The target, CDSB from Mycoplasmopsis: MDSLALKVLEWKSEFWEKNNQKLSKFTVPVAIDKDEIYFVNGLLEWKNEYENTGKHFLIDLAKAIDKNGKDVTIKEGIVGIDTSALYKMNLKEFIDKLSDSNWDDRPYLGLADSIKLADYVTKLVNDESSKLIVLKKKNDTCKINMQENE

The starting design, a 94-residue minibinder: HKKRKNNAKDEIVELYKAIIYKIIVVILRLKKKARSDDDDDEDEEKRKERKKDAKEIRKLFNKLVDSPDGDPETLQKLLTEIDEFVQYLLKKLQ

This is the structural model for those sequences.
Amino acid sequence: MDSLALKVLEWKSEFWEKNNQKLSKFTVPVAIDKDEIYFVNGLLEWKNEYENTGKHFLIDLAKAIDKNGKDVTIKEGIVGIDTSALYKMNLKEFIDKLSDSNWDDRPYLGLADSIKLADYVTKLVNDESSKLIVLKKKNDTCKINMQENE
Amino acid sequence: HKKRKNNAKDEIVELYKAIIYKIIVVILRLKKKARSDDDDDEDEEKRKERKKDAKEIRKLFNKLVDSPDGDPETLQKLLTEIDEFVQYLLKKLQ
């Protein structure tokens, strides 16, 4: 399952639309530990307020990497990464909510962007006031339960 | 038969993918350990050690952030150093 890490993935429309207060259309997994997956939101647009947060960055769409390690261009609508919150979900549920069964063909972030993502996430996790948002299945309604610090 | 034409870049890419994932797992495990400790004396020593470990992995990581386009030998050496430290921490944090 390491193959999911650092990929630029897209949620099913129904799941994302019902959860758009918290979730973006795009998601990037940052860690998988047993049956848990940790991920962040992709940004659909860049806003001036992001420049001073230290939790948002633009990605280089032309430097993404395919499954064979070759450069590819991301042609989706993602422009950046939002690390202001870290999300956790059951791994099987996560995969079930992805837009296609063929996620293996989705690109990875480029090397520089992957390093930057890990740098931002490590800062977030080490911040004692940090926010971990756990997404749990609750009667199969696709709702998000808000929990802080797990 | 061909020289090592196509393996230096591919090795670095494989190391990046494997190592970045493990760094985040290590840091998540360090945070989980911090939450489960509530003994005052052991908390202080364990907190100091975990902060030292987090500082060291961040220091190594900053070298990567500063030089993502470095020459392949330097990058591979740095990634190997990070991988060794990450393996040490994964064993420690079982």

The site lay along a target helix, running from Leu111 to Val125, and a neighbouring strand bearing Val30 to Asp33. It was largely nonpolar, with acidic groups at Asp33 and Asp119. The binder's first helix made most of the contacts, and its second met the target around Ile115 and Asp119.

All structures and outcomes here were computed predictions, not measurements. Every change was made in the binder, on the running best of the moment.

## Mutant 1: Arg29 and Phe61

In the model, changing arginine 29 to glutamate and phenylalanine 61 to isoleucine rendered the binder far less sticky toward the target. Arg29, on the first helix, had formed a salt bridge with target Asp33, while Phe61, on the second, had rested against target Ala118 and Asp119. No reliable pose emerged, so charge repulsion and lost ring packing were only plausible explanations.

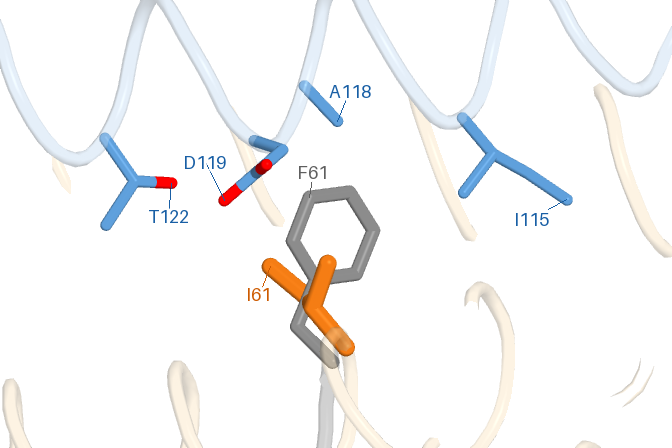
Phenylalanine 61 to isoleucine, with the old side chain gray, the new one orange, and target Ile115, Ala118 and Asp119 blue. The close-ups each come from a single predicted structure, whose polar contacts are dashed; the text follows the consensus of the predictions, so the two can differ.

## Mutant 2: Arg29, Arg35 and Phe61

For arginine 29 to glutamate, arginine 35 to lysine and phenylalanine 61 to methionine, the call was that predicted binding went down. Arg35 had paired with target Glu150, and lysine preserved its charge. The binder could not be placed with confidence, but it again carried an acid where target Asp33 had met a base.

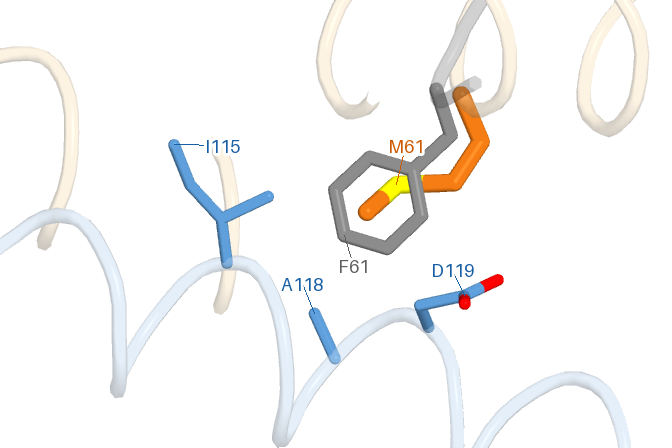
Phenylalanine 61 to methionine, beside target Ile115, Ala118 and Asp119.

## Mutant 3: Tyr16, Lys31 and Arg35

Grafting tyrosine 16 to valine, lysine 31 to phenylalanine and arginine 35 to asparagine onto the running best loosened its predicted grip. Tyr16 had covered target Leu111 and Ile115, and Lys31 had hydrogen-bonded to the backbone of target Val125. The new pose was uncertain, though a phenyl ring could not donate that bond, nor could asparagine form a salt bridge with target Glu150.

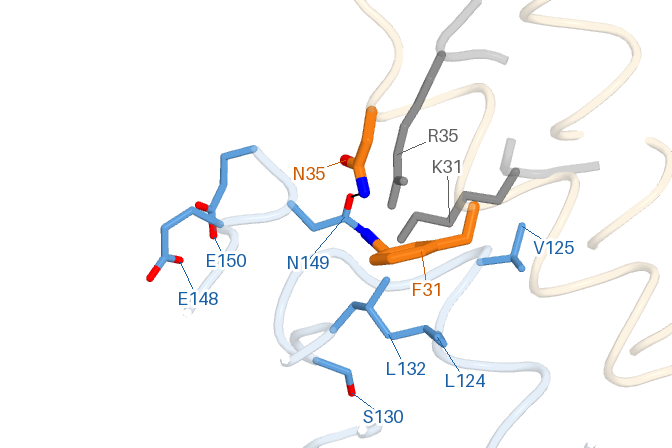
Lysine 31 to phenylalanine and arginine 35 to asparagine, near target Val125 and Glu150.

## Mutant 4: Ile20, Arg29 and Val65

In silico, with isoleucine 20 changed to leucine, arginine 29 to serine and valine 65 to histidine, affinity declined steeply from the running best. Ile20 had nestled among target Leu6, Ser114 and Ile115, the last also touched by the binder's Val65. Without a trustworthy pose, disturbed nonpolar packing could not be separated from loss of the Arg29 salt bridge.

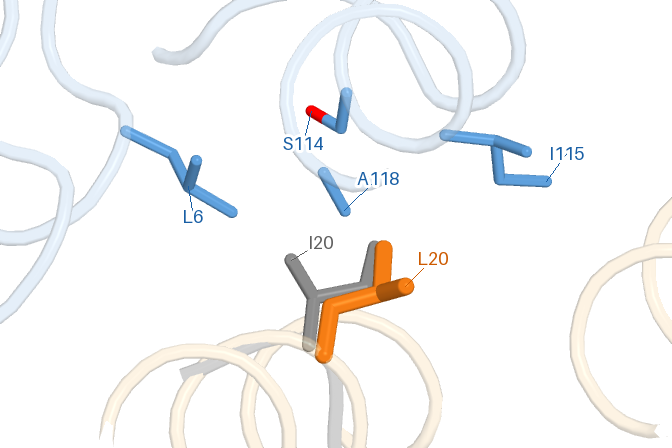
Isoleucine 20 to leucine, among target Leu6, Ser114, Ile115 and Ala118.

## Mutant 5: Lys17 and Tyr21

Changing lysine 17 to arginine and tyrosine 21 to glutamine made the modelled binder far stickier. Lys17 had leaned on target Tyr108, and arginine reached target Leu6 as well. Gln21 retained tyrosine's contact with target Ala5 and its hydrogen bond to the backbone of target Ile32, while shedding other packing.

The binder shifted, bringing its Val13 against target Ile65 and breaking the salt bridge from its Lys32 to target Glu36. A slimmer residue at 21 may have let the helix settle better, but neither change was tested alone. Both were carried forward in the new running best.

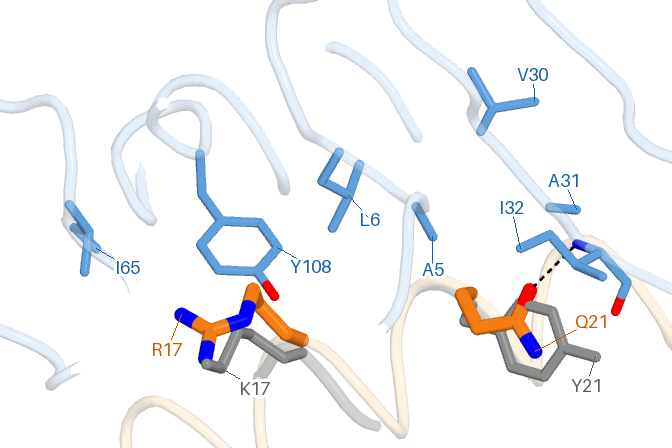
Tyrosine 21 to glutamine and lysine 17 to arginine, with target Ala5, Leu6, Ile32 and Tyr108.

## Mutant 6: Arg17, Val25 and Lys31

The verdict on arginine 17 to phenylalanine, valine 25 to histidine and lysine 31 to histidine was that predicted binding fell sharply. Rings replaced two flexible, charged side chains and the small valine that had lain against target Asp33. They may have fitted poorly, but no dependable structure was available to show it.

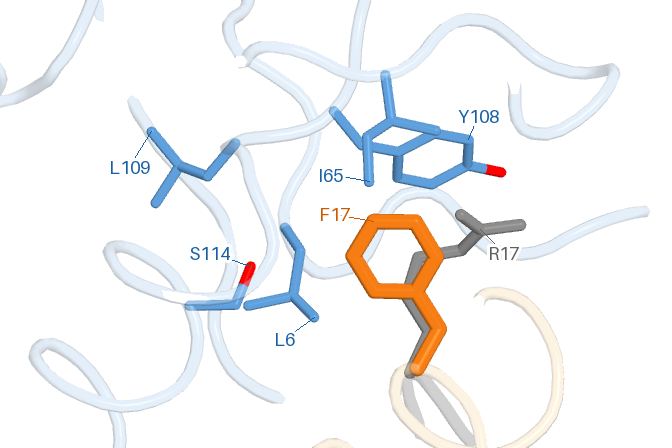
Arginine 17 to phenylalanine, near target Leu6, Ile65 and Tyr108.

## Mutant 7: Tyr16, Leu28 and Gln94

Introducing tyrosine 16 to valine, leucine 28 to isoleucine and glutamine 94 to methionine left the running best's predicted grip about the same. Val16 still met target Leu111 and Ile115, and Ile28 still met target Tyr38 and Val125, suggesting that both patches accepted more than one hydrophobic shape. The terminal Gln94 had only grazed target Lys34, and methionine found no lasting partner. The changes were not kept.

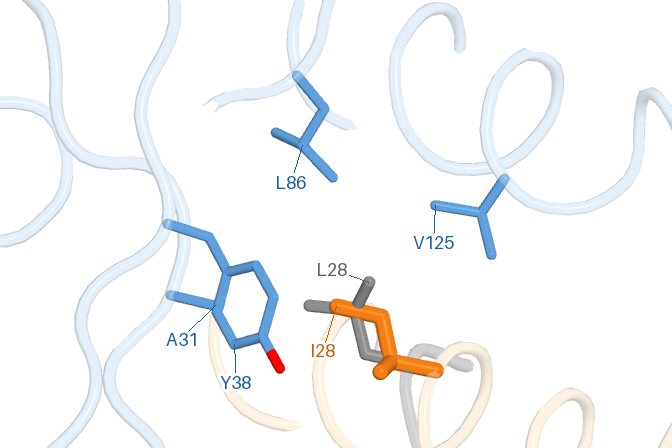
Leucine 28 to isoleucine, with target Tyr38, Leu86 and Val125.

## Mutant 8: Arg29, Lys31 and Phe61

With arginine 29 changed to tyrosine, lysine 31 to methionine and phenylalanine 61 to tryptophan, computed affinity dropped far below the running best. The first two changes removed the charge facing target Asp33 and the donor to the backbone of target Val125. Tryptophan may also have been too bulky beside target Ala118, although the pose was unresolved.

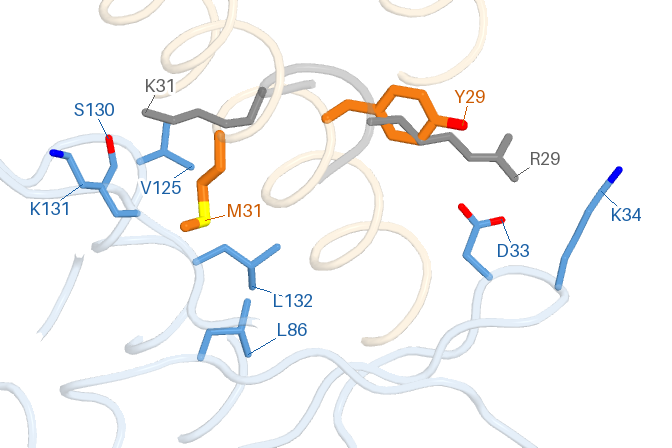
Lysine 31 to methionine and arginine 29 to tyrosine, near target Asp33, Lys34 and Val125.

## Mutant 9: Asp10, Val25 and Gln94

Changing aspartate 10 to glutamine, valine 25 to isoleucine and glutamine 94 to serine rendered the binder less sticky in the prediction. Asp10 had skimmed the target loop at Asn68 and Gly69, whereas glutamine hydrogen-bonded to that asparagine's backbone. Ile25 stayed against target Asp33, and Ser94 had no steady partner. These contacts did not explain the decline.

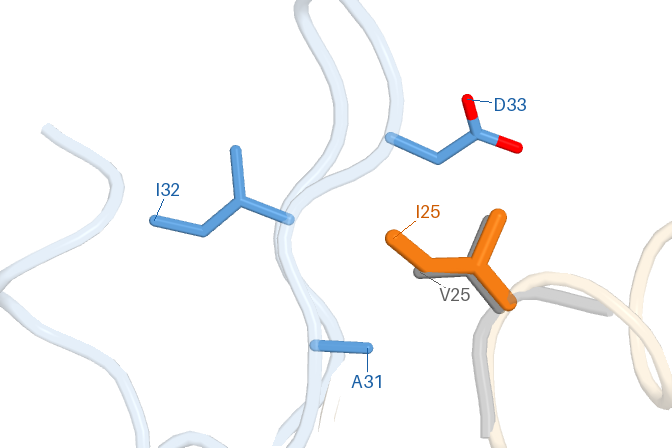
Valine 25 to isoleucine, beside target Ala31, Ile32 and Asp33.

## Mutant 10: Val25 and Ser67

For valine 25 to isoleucine with serine 67 to valine, predicted binding was down by a wide margin. Binder loop position 67 had no steady target contact before or after. Ile25 still touched target Asp33, while the binder's Gln21 traded target Ala5 for Ala31. A second setback with isoleucine hinted at limited room beside the strand, though an indirect loop effect remained possible.

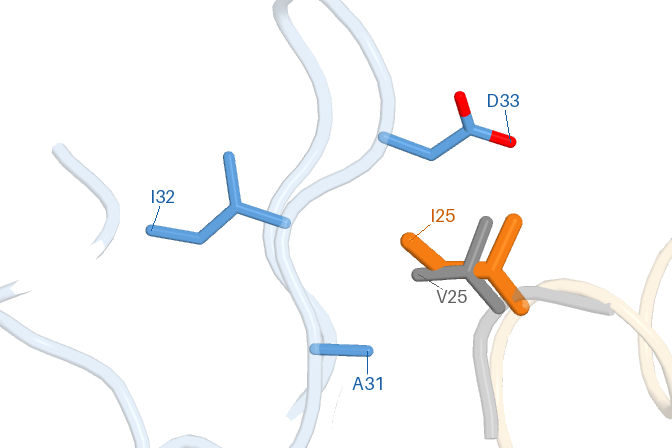
Valine 25 to isoleucine, shown with target Ala31 through Asp33.

## Mutant 11: Arg17 and Lys31

Grafting arginine 17 to lysine and lysine 31 to leucine onto the running best greatly loosened its modelled grip. Lys17 kept target Tyr108 but lost target Leu6. Leu31, lacking a side-chain donor, gave up the backbone hydrogen bond and merely brushed target Leu86 and Val125. The pose shifted, and either loss could have contributed.

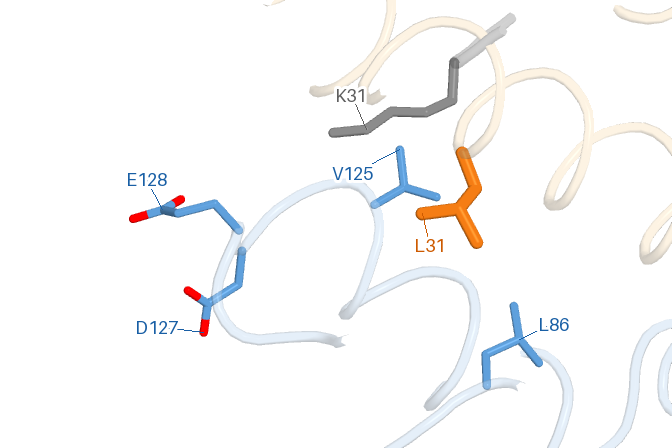
Lysine 31 to leucine, near target Leu86, Val125 and Asp127.

## Mutant 12: Val13, Ile27 and Pro68

In silico, with valine 13 changed to alanine, isoleucine 27 to asparagine and proline 68 to lysine, affinity improved over the running best. Ala13 relinquished valine's contacts with target Ile65 and Leu111. Asn27 only lightly touched target Thr122 and Val125, where isoleucine had packed, and binder loop position 68 remained without a steady partner.

Elsewhere, the binder's Asp10 settled against target Gly69 and its Ile20 against target Ala118. Less hydrophobic bulk may have let the helix seat more closely, though the contacts did not clearly account for the gain. All three changes passed into the running best.

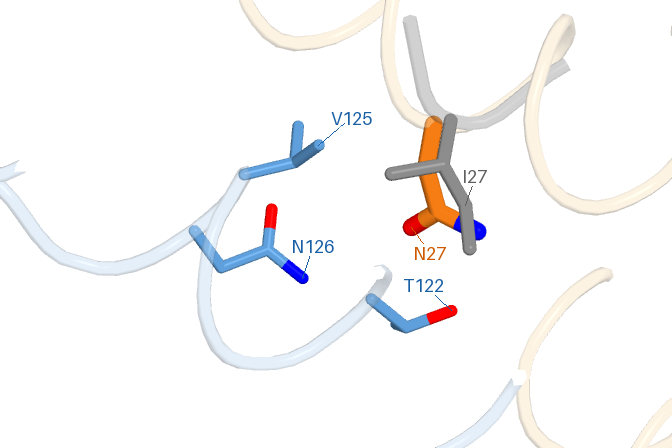
Isoleucine 27 to asparagine, beside target Thr122, Val125 and Asn126.

## Mutant 13: Lys9, Arg58 and Phe61

Changing lysine 9 to tyrosine, arginine 58 to glutamate and phenylalanine 61 to methionine left the modelled binder less sticky. Tyrosine forfeited the salt bridge from Lys9 to target Asp71. Position 58 made no steady contact in either design, and Met61 met target Ala118 and Asp119 as the ring had. The lost charge pair, or methionine's greater flexibility, may have been costly.

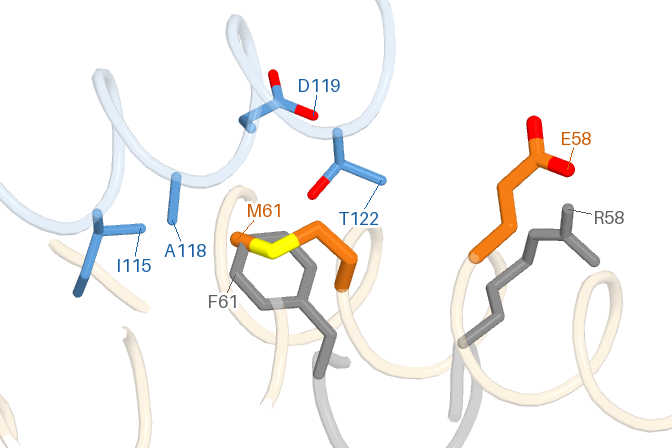
Phenylalanine 61 to methionine and arginine 58 to glutamate, with target Ala118, Asp119 and Thr122.

## Mutant 14: Asp10 and Ala13

The call for aspartate 10 to glutamine and alanine 13 to valine was that predicted binding stayed flat. Gln10 lay against target Asn68 and Gly69 just as aspartate had, and Val13 regained target Ile65. This suggested that alanine had not been essential to the gain in mutant 12. Neither change was adopted.

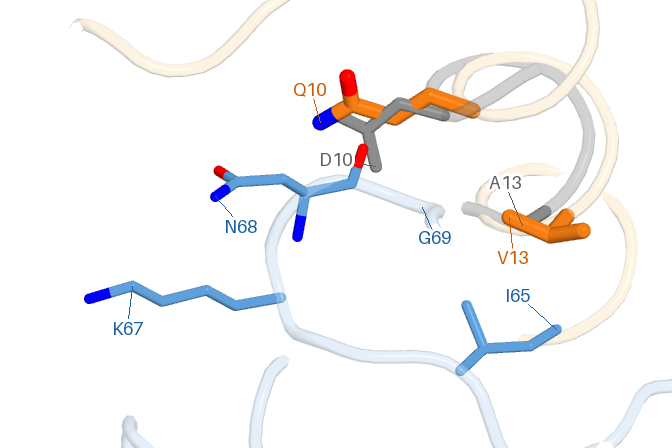
Aspartate 10 to glutamine and alanine 13 to valine, near target Ile65, Asn68 and Gly69.

## Mutant 15: Lys31 and Phe61

Building lysine 31 to glutamate and phenylalanine 61 to leucine into the running best severely weakened its predicted grip. Lys31 had by now been hydrogen-bonding to the target backbone at both Val125 and Asp127. Glutamate, unable to donate to carbonyl oxygens, simply rested on that valine. Leu61 left target Ala118 and Asp119 for Ile115. The pose shifted, and a salt bridge from the binder's Arg58 to target Asp119 evidently did not compensate.

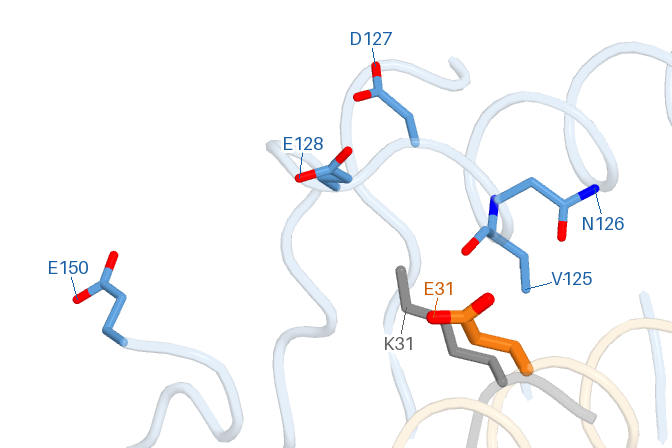
Lysine 31 to glutamate, beside target Val125, Asp127 and Glu128.

## Mutant 16: Arg17 and Gln94

With arginine 17 changed to valine and glutamine 94 to histidine, computed affinity was on par with the running best. Val17 held on to target Leu6 and Tyr108 and added target Met1, while the His94 backbone hydrogen-bonded to target Lys34, previously only grazed. Packing thus seemed to matter more than positive charge at 17, unless histidine masked a loss. The running best was retained.

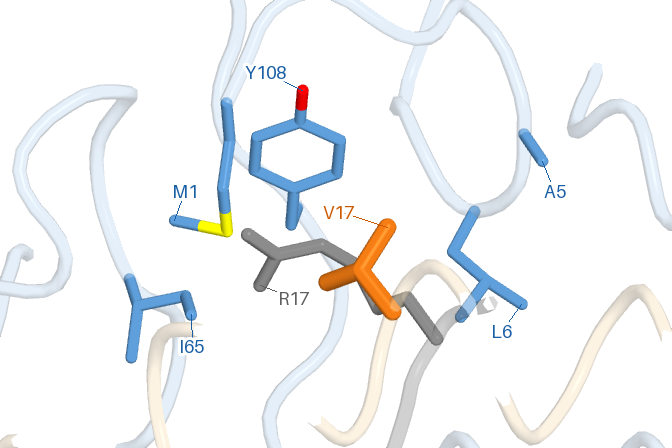
Arginine 17 to valine, among target Met1, Leu6 and Tyr108.

## Mutant 17: Arg17 and Ile24

In the model, changing arginine 17 to glutamate and isoleucine 24 to leucine made the binder much less sticky. Glu17 kept target Leu6 and hydrogen-bonded to target Ser114, but lost target Tyr108. Leu24 preserved contacts with target Val30, Ala118 and Val121, but not Ala31. Leaving the aromatic ring or moving a branch point within the nonpolar centre could each have spoiled the fit, and neither change was kept.

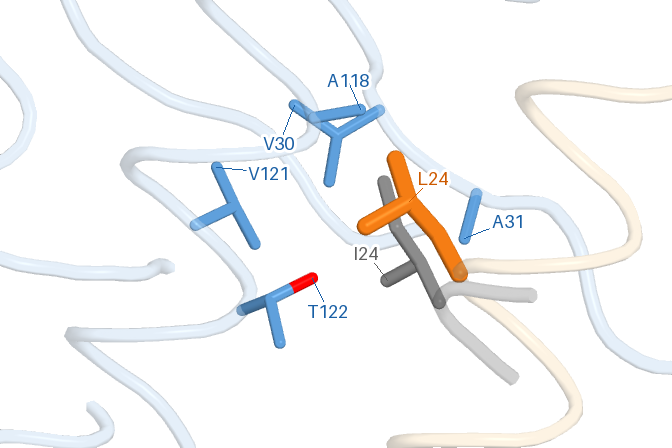
Isoleucine 24 to leucine, among target Val30, Ala31, Ala118 and Val121.

## The design and its site

The overall best was mutant 12, predicted to bind far better than the start, with a confidently modelled interface. It carried valine 13 to alanine, lysine 17 to arginine, tyrosine 21 to glutamine, isoleucine 27 to asparagine and proline 68 to lysine.

Its sequence: HKKRKNNAKDEIAELYRAIIQKIIVVNLRLKKKARSDDDDDEDEEKRKERKKDAKEIRKLFNKLVDSKDGDPETLQKLLTEIDEFVQYLLKKLQ

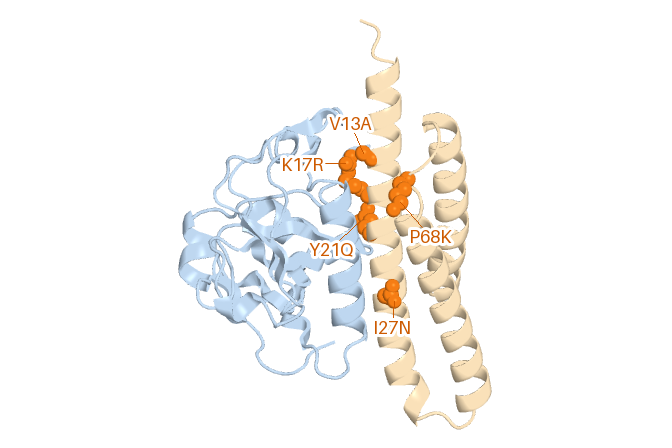
The whole final complex, with the target pale blue, the binder pale orange and side chains differing from the start as orange spheres.

Because changes always came in groups, preferences at single positions remained inferences. The predictions favored a hydrophobic binder face of Tyr16, Ile20, Ile24 and Leu28 along the target's helix and strands, supported by Phe61 over target Ala118 and Asp119 and a compact Val25 beside target Asp33. Valine at 16 and isoleucine at 28 were tolerated. Position 17 fared best when it reached both target Leu6 and Tyr108, as arginine and valine did.

Around that face, the predictions favored well-matched polar groups on the binder: Gln21 bonding to the target backbone at Ile32, Lys31 donating to it at Val125 and Asp127, and the basic Arg29 and Lys9 opposite target Asp33 and Asp71, respectively. They disfavored every mutant that replaced Arg29, Lys31 or Phe61, enlarged Val25, put leucine at 20 or 24, or put glutamate or phenylalanine at 17. Additional contacts at the margins brought no dependable gain in predicted binding.